Designing an antibody Fv against an Rrf2 family regulator

This site asks a binder to handle nonpolar and highly polar surfaces at once. Helical leucine and phenylalanine side chains lie beside loops rich in lysine, arginine and other hydrogen-bonding groups, which generally need new partners when water is displaced. The target is an Rrf2 family transcriptional regulator from unclassified Planctomycetota. All structures here are computed, and every statement about binding is a prediction from a modelled interface, not a measurement.

Target sequence: MKINQDFTMSVETILFLKQRKNSDYLQASEIAKALNFSVGYLQKVIQMLSRQGIVECKRGRIGGVRIRARMVTLLDLWKATCGDFNSADPGLAVMKRPLKAFADSMSKVVLYSKK

Starting Fv: VH: EVKLEESGGGLVQPGGSMKLSCVASGFTFGYTNINWVRQSPEKGLEWVAEIMFYLSKDVTYYAESVKGRFTISSDKSKRSVYLQMNNLRAEDTGIYFCSLHYDDDMYWGQGTLVTVSS VL: QAVVTQESALTTSPGETVTLTCRSSTGAVIDDHYANWVQEKPDHLFTGLIGGTSDRVPGVPARFSGSLIGDKAALTITGAQTDDEAIYFCALGLSKGLVFGGGTKLTVL

Binder residues are marked HC (heavy chain) or LC (light chain), and unmarked residues belong to the target. Numbering runs sequentially along each chain. The parent sequence is the best design so far.

Initially, CDR-H2 lies against target E12, L15, F16, Q19 and L35, while HC E50 forms a salt bridge with R20. The light chain meets the K21 to D24 loop and the target's C-terminal end.

1. The replacement LC D32->T is expected to help. In CDR-L1, the aspartate has a backbone hydrogen bond with target S23, a hydrogen bond to Y112 and a salt bridge with K114, whereas threonine only grazes this region. Elsewhere, HC N35 and HC E50 gain hydrogen bonds to N22, and HC K57 gains one to the L35 backbone, although other contacts lapse, including that of LC H33 with S23. The benefit may come from a resettling of the wider interface. This variant becomes the parent sequence.

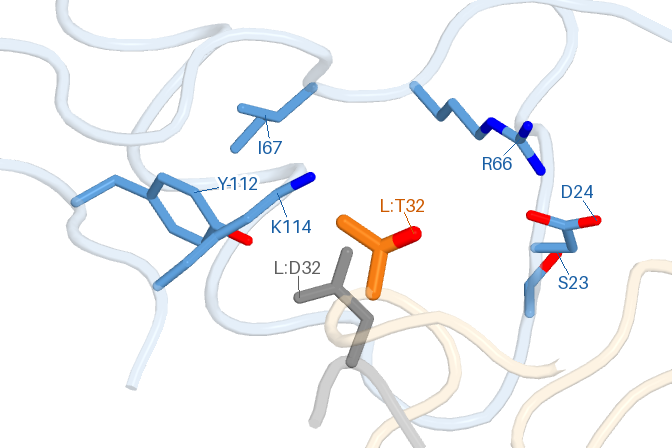
LC D32->T, with the old side chain in gray, the new one in orange, and target residues including S23, Y112 and K114 in blue. Throughout, dashed lines are the polar contacts of just the one model drawn; the text goes by what most predictions agree on, which may be fewer bonds.

2. With HC K57->R, predicted binding is about the same. Both side chains rest against target L35 from CDR-H2, and the hydrogen bond simply moves from the backbone of L35 to that of A34. One long cationic residue apparently substitutes for the other, and lysine stays.

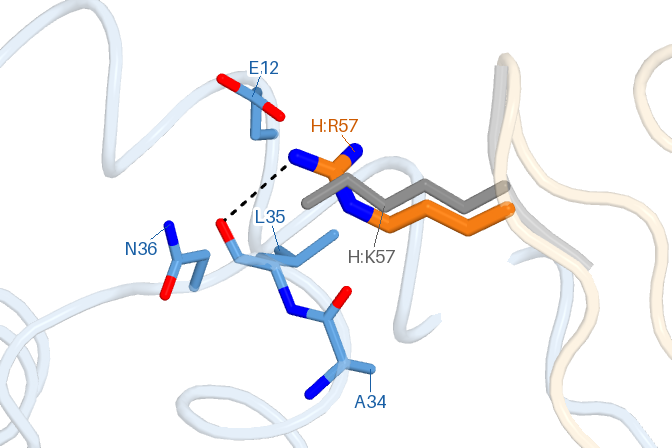
HC K57->R beside target E12, A34, L35 and N36.

3. LC G93->Y, in CDR-L3, scores below the parent sequence. Glycine makes a main-chain hydrogen bond with target D24, which tyrosine exchanges for packing against K21. HC Y61 gains a hydrogen bond to R20, but HC N35 and HC E50 lose theirs to N22, and HC H101 leaves K21. The ring plausibly disturbs the seating of the target loop, and the replacement is dropped.

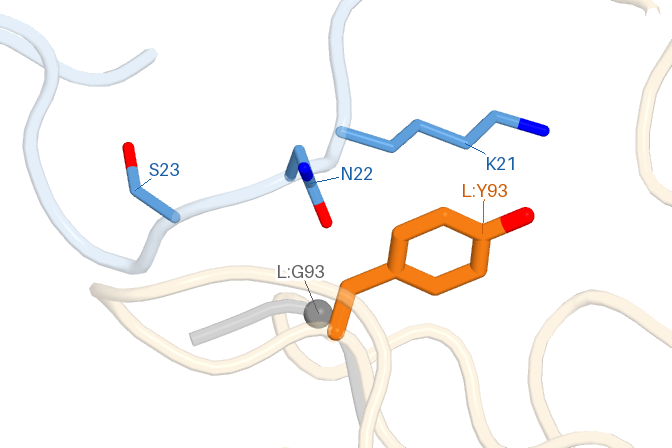
LC G93->Y with target K21, N22 and S23.

4. HC Y54->D, LC G93->T and LC G97->E together make the modelled interaction far weaker. In the parent sequence, the tyrosine covers target L15, F16, Q19 and L35, while the glycines bond to the backbone at D24 and N22. The variant cannot be placed reliably, so its contacts are unknown. A carboxylate facing nonpolar residues and added bulk in CDR-L3 could each be costly, but their effects cannot be separated. None is kept.

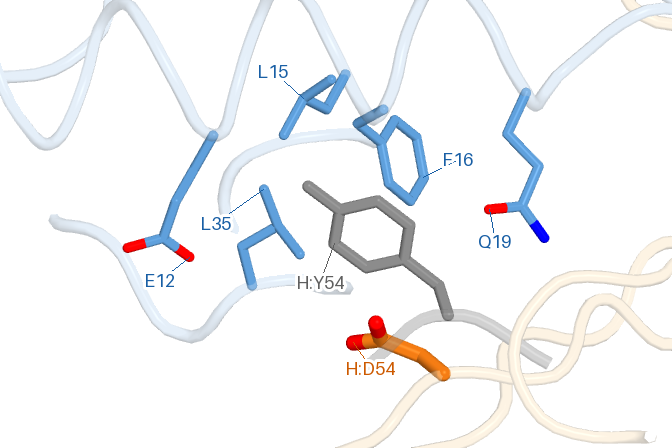
HC Y54->D, overlaid on the earlier design's pose, with target E12, L15, F16, Q19 and L35.

5. With HC Y54->F, HC L55->F and HC D58->V, all in CDR-H2, the modelled interface improves. HC F54 lacks the tyrosine's hydrogen bond to the target E12 backbone but still covers L15, F16 and L35. HC F55 lies against E12, which leucine only brushes, and HC position 58 has no lasting target contact before or after. HC Y61 gains a hydrogen bond to R20 as HC K57 loses its bond to L35. A more hydrophobic loop may suit this helical face, though no single replacement can take the credit. All three are carried forward.

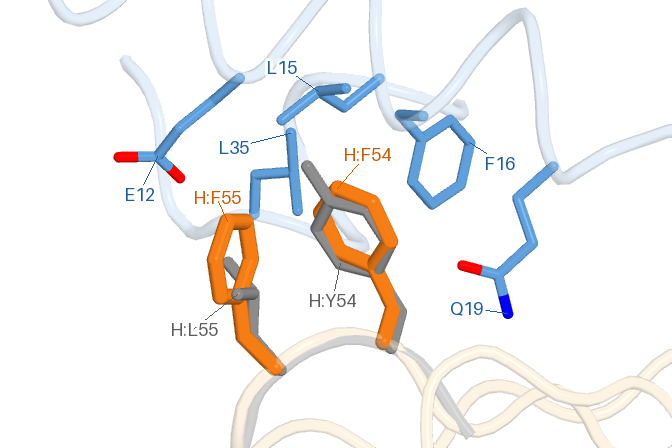
HC Y54->F and HC L55->F with target E12, L15, F16, Q19 and L35.

6. Combining HC T32->V, HC K57->R and LC G93->Y is expected to hurt. Valine preserves the CDR-H1 backbone hydrogen bond to target Q19, and arginine adds a salt bridge with E12 and a bond to the L35 backbone. Tyrosine trades the glycine's D24 bond for contacts with K21 and S23. Meanwhile, HC N35 and HC E50 again lose N22, and the salt bridge from HC E50 to R20 breaks. The resemblance to variant 3 makes the tyrosine the likeliest cause. The parent sequence is unchanged.

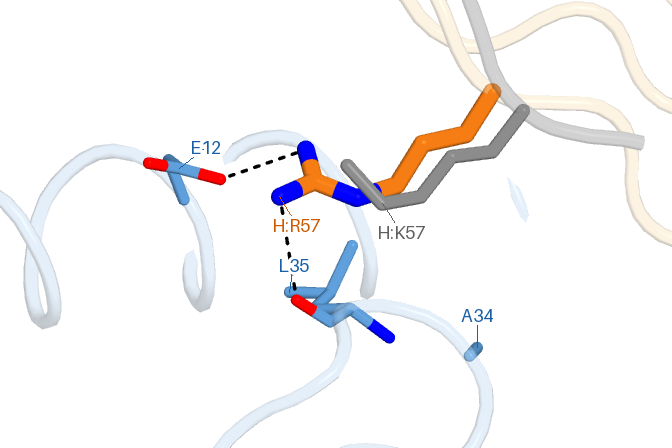
HC K57->R with target E12, A34 and L35.

7. HC Y31->L gives stronger predicted binding. Both the old and the new CDR-H1 side chains sit against target Q19, and the only change elsewhere is the loss of the hydrogen bond from HC Y61 to R20. An aliphatic residue seems sufficient here, but the contacts do not explain the gain. Leucine joins the parent sequence.

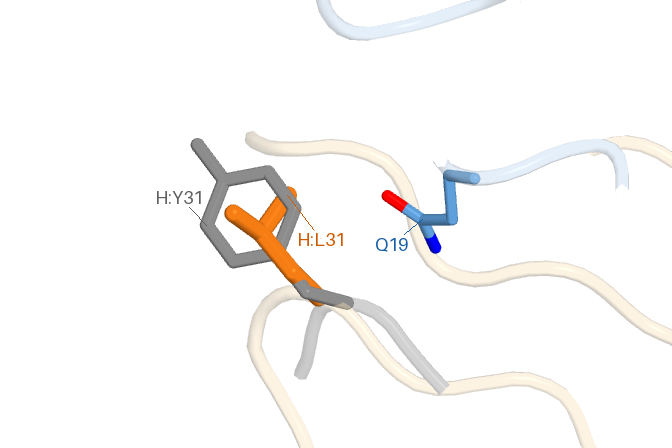
HC Y31->L next to target Q19.

8. After HC F54->L, the modelled interface deteriorates sharply. Leucine still meets target L15 and F16 and picks up Q19, but it no longer reaches L35, and neighbouring HC F55 loses the contact it has with L15 in the parent sequence. New polar links from HC K57 to E12 and L35, and from HC Y61 to R20, do not compensate. This isolated replacement suggests that hydrophobicity alone is insufficient and that the patch favors a broad, flat ring. Phenylalanine stays.

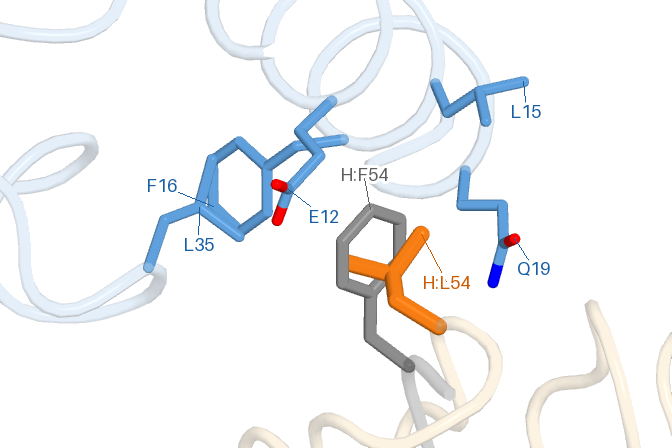
HC F54->L among target E12, L15, F16, Q19 and L35.

9. The variant carrying HC F54->H, LC G93->L and LC S95->L scores far below the parent sequence. Histidine retains the packing with target L15, F16 and L35 and adds hydrogen bonds to Q19 and the E12 backbone. LC L93 and LC L95 press against K21 and D24, respectively, where the parent residues make only glancing contact. Despite some gains elsewhere, the heavy-chain bonds to N22 and the salt bridge with R20 disappear. Burial of a more polar ring, crowding in CDR-L3, or both may be responsible. All three replacements are discarded.

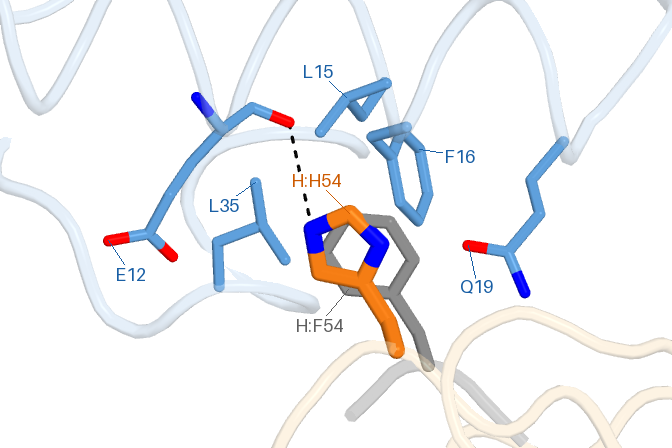
HC F54->H with target E12, L15, F16, Q19 and L35.

10. With HC M52->Q, predicted binding is much weaker. This CDR-H2 methionine lies across target F16, Q19 and R20, and the glutamine variant yields no dependable binding geometry. Since the side chains are similar in length, the likely difficulty is polarity: an amide needs hydrogen-bond partners where a thioether can simply pack. Methionine is retained.

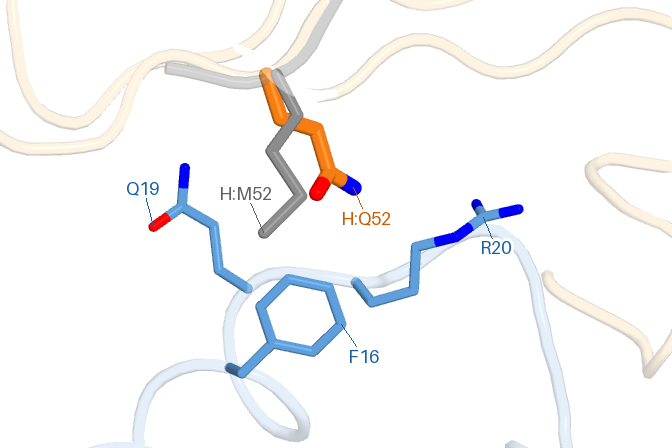
HC M52->Q, superposed on the earlier design's pose, with target F16, Q19 and R20.

11. HC K57->R, now made in the updated parent sequence, leaves the modelled interaction essentially unchanged. Arginine keeps the lysine's packing against target L35 and adds a hydrogen bond to its backbone. The extra bond may do little more than replace one to water. As in variant 2, lysine remains.

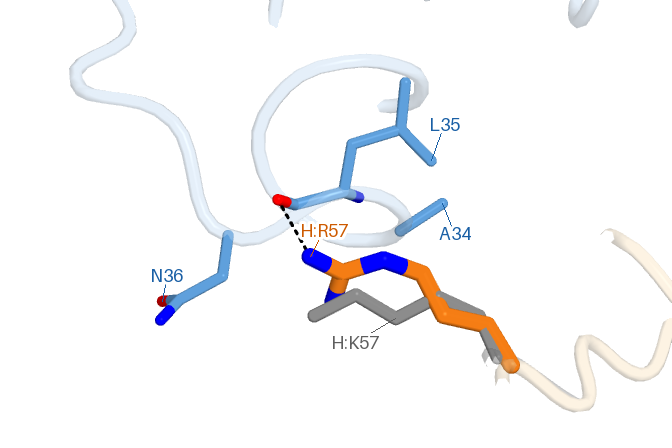
HC K57->R near target A34, L35 and N36.

12. LC Y34->Q scores about level with the parent sequence. The CDR-L1 tyrosine leans on target K21, and glutamine maintains that contact while also hydrogen bonding to the lysine. The polar bond may offset the loss of the ring's surface. The replacement is not adopted.

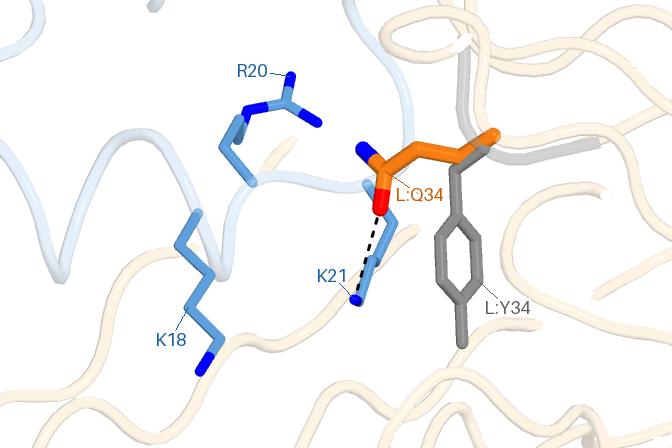
LC Y34->Q with target K18, R20 and K21.

13. LC G93->S makes the modelled interaction weaker. Glycine only skims the target loop from K21 to D24, while serine bonds to the K21 backbone and sits against N22. HC Y61 also gains a bond to R20. Here the heavy-chain bonds to N22 survive, so their loss cannot account for every setback at this position, and the contacts offer no clear explanation. Glycine's small size or backbone freedom may be what matters, and it is kept.

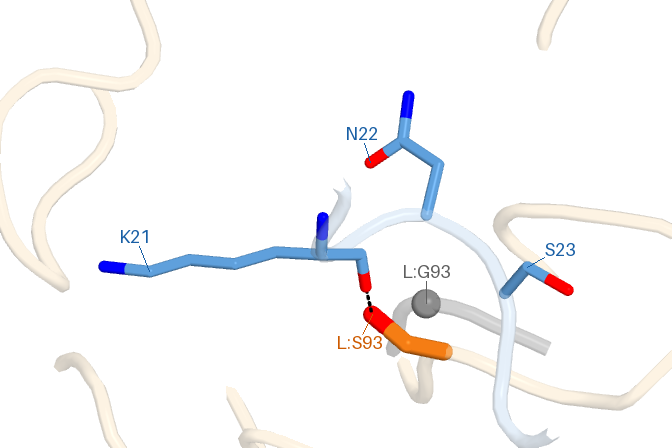
LC G93->S beside target K21, N22 and S23.

14. With HC S56->D, LC A35->P and LC L94->I, the modelled interaction gets stronger. The first two positions, in CDR-H2 and CDR-L1, have no persistent target contact in either form, and LC position 94 only grazes the loop around N22 and D24 before and after. The gains appear at other residues: LC T53 meets K115, LC S95 forms a main-chain hydrogen bond with D24, and the LC K96 backbone bonds to R20. An indirect effect on loop shape is plausible, but it cannot be assigned to one replacement. All three are kept.

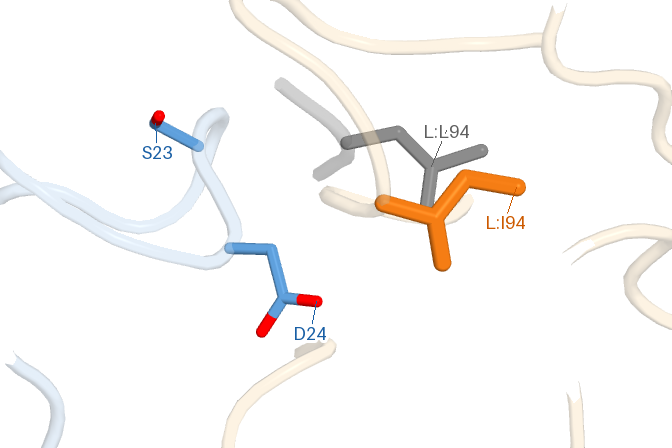
LC L94->I with target S23 and D24.

Variant 14 is the best design overall, with predicted binding far stronger than at the start and a confidently modelled interface. It carries HC Y31->L, HC Y54->F, HC L55->F, HC S56->D, HC D58->V, LC D32->T, LC A35->P and LC L94->I.

Final Fv: VH: EVKLEESGGGLVQPGGSMKLSCVASGFTFGLTNINWVRQSPEKGLEWVAEIMFFFDKVVTYYAESVKGRFTISSDKSKRSVYLQMNNLRAEDTGIYFCSLHYDDDMYWGQGTLVTVSS VL: QAVVTQESALTTSPGETVTLTCRSSTGAVIDTHYPNWVQEKPDHLFTGLIGGTSDRVPGVPARFSGSLIGDKAALTITGAQTDDEAIYFCALGISKGLVFGGGTKLTVL

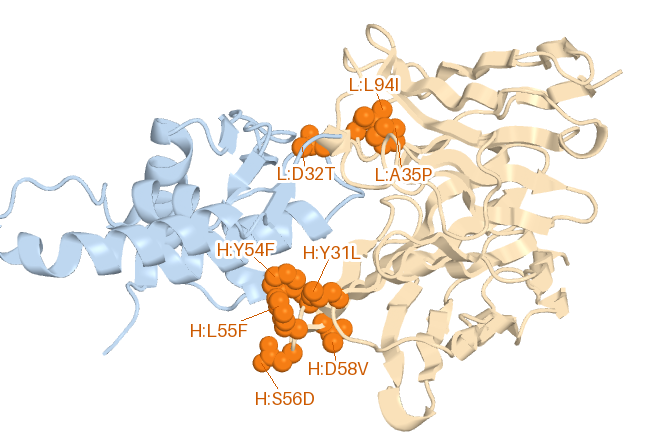
The final complex, with the target in pale blue, the binder in pale orange and the side chains that differ from the start as orange spheres.

On the target's helical face, the predictions favor nonpolar CDR-H2 side chains: a phenyl ring at HC position 54 spanning L15, F16 and L35, and methionine at HC position 52 across F16, Q19 and R20. Beside Q19, which also hydrogen bonds to HC N33, they prefer leucine to tyrosine at HC position 31.

Along the polar loop, the favored models pair HC E50 with R20, offer HC N35 and HC E50 to N22, and bring the CDR-L3 backbone against N22 and D24, with glycine at LC position 93. Threonine is preferred to aspartate at LC position 32. Lysine and arginine serve about equally at HC position 57, as do tyrosine and glutamine at LC position 34.

The predictions argue against adding a side chain at LC G93, putting an amide in place of HC M52, or exchanging HC F54 for leucine. Polar replacements of HC F54 also look unfavorable, though they appear only in combinations. Extra hydrogen bonds or salt bridges are not expected to make up for poorer packing on the helices or a disturbed fit along the loop.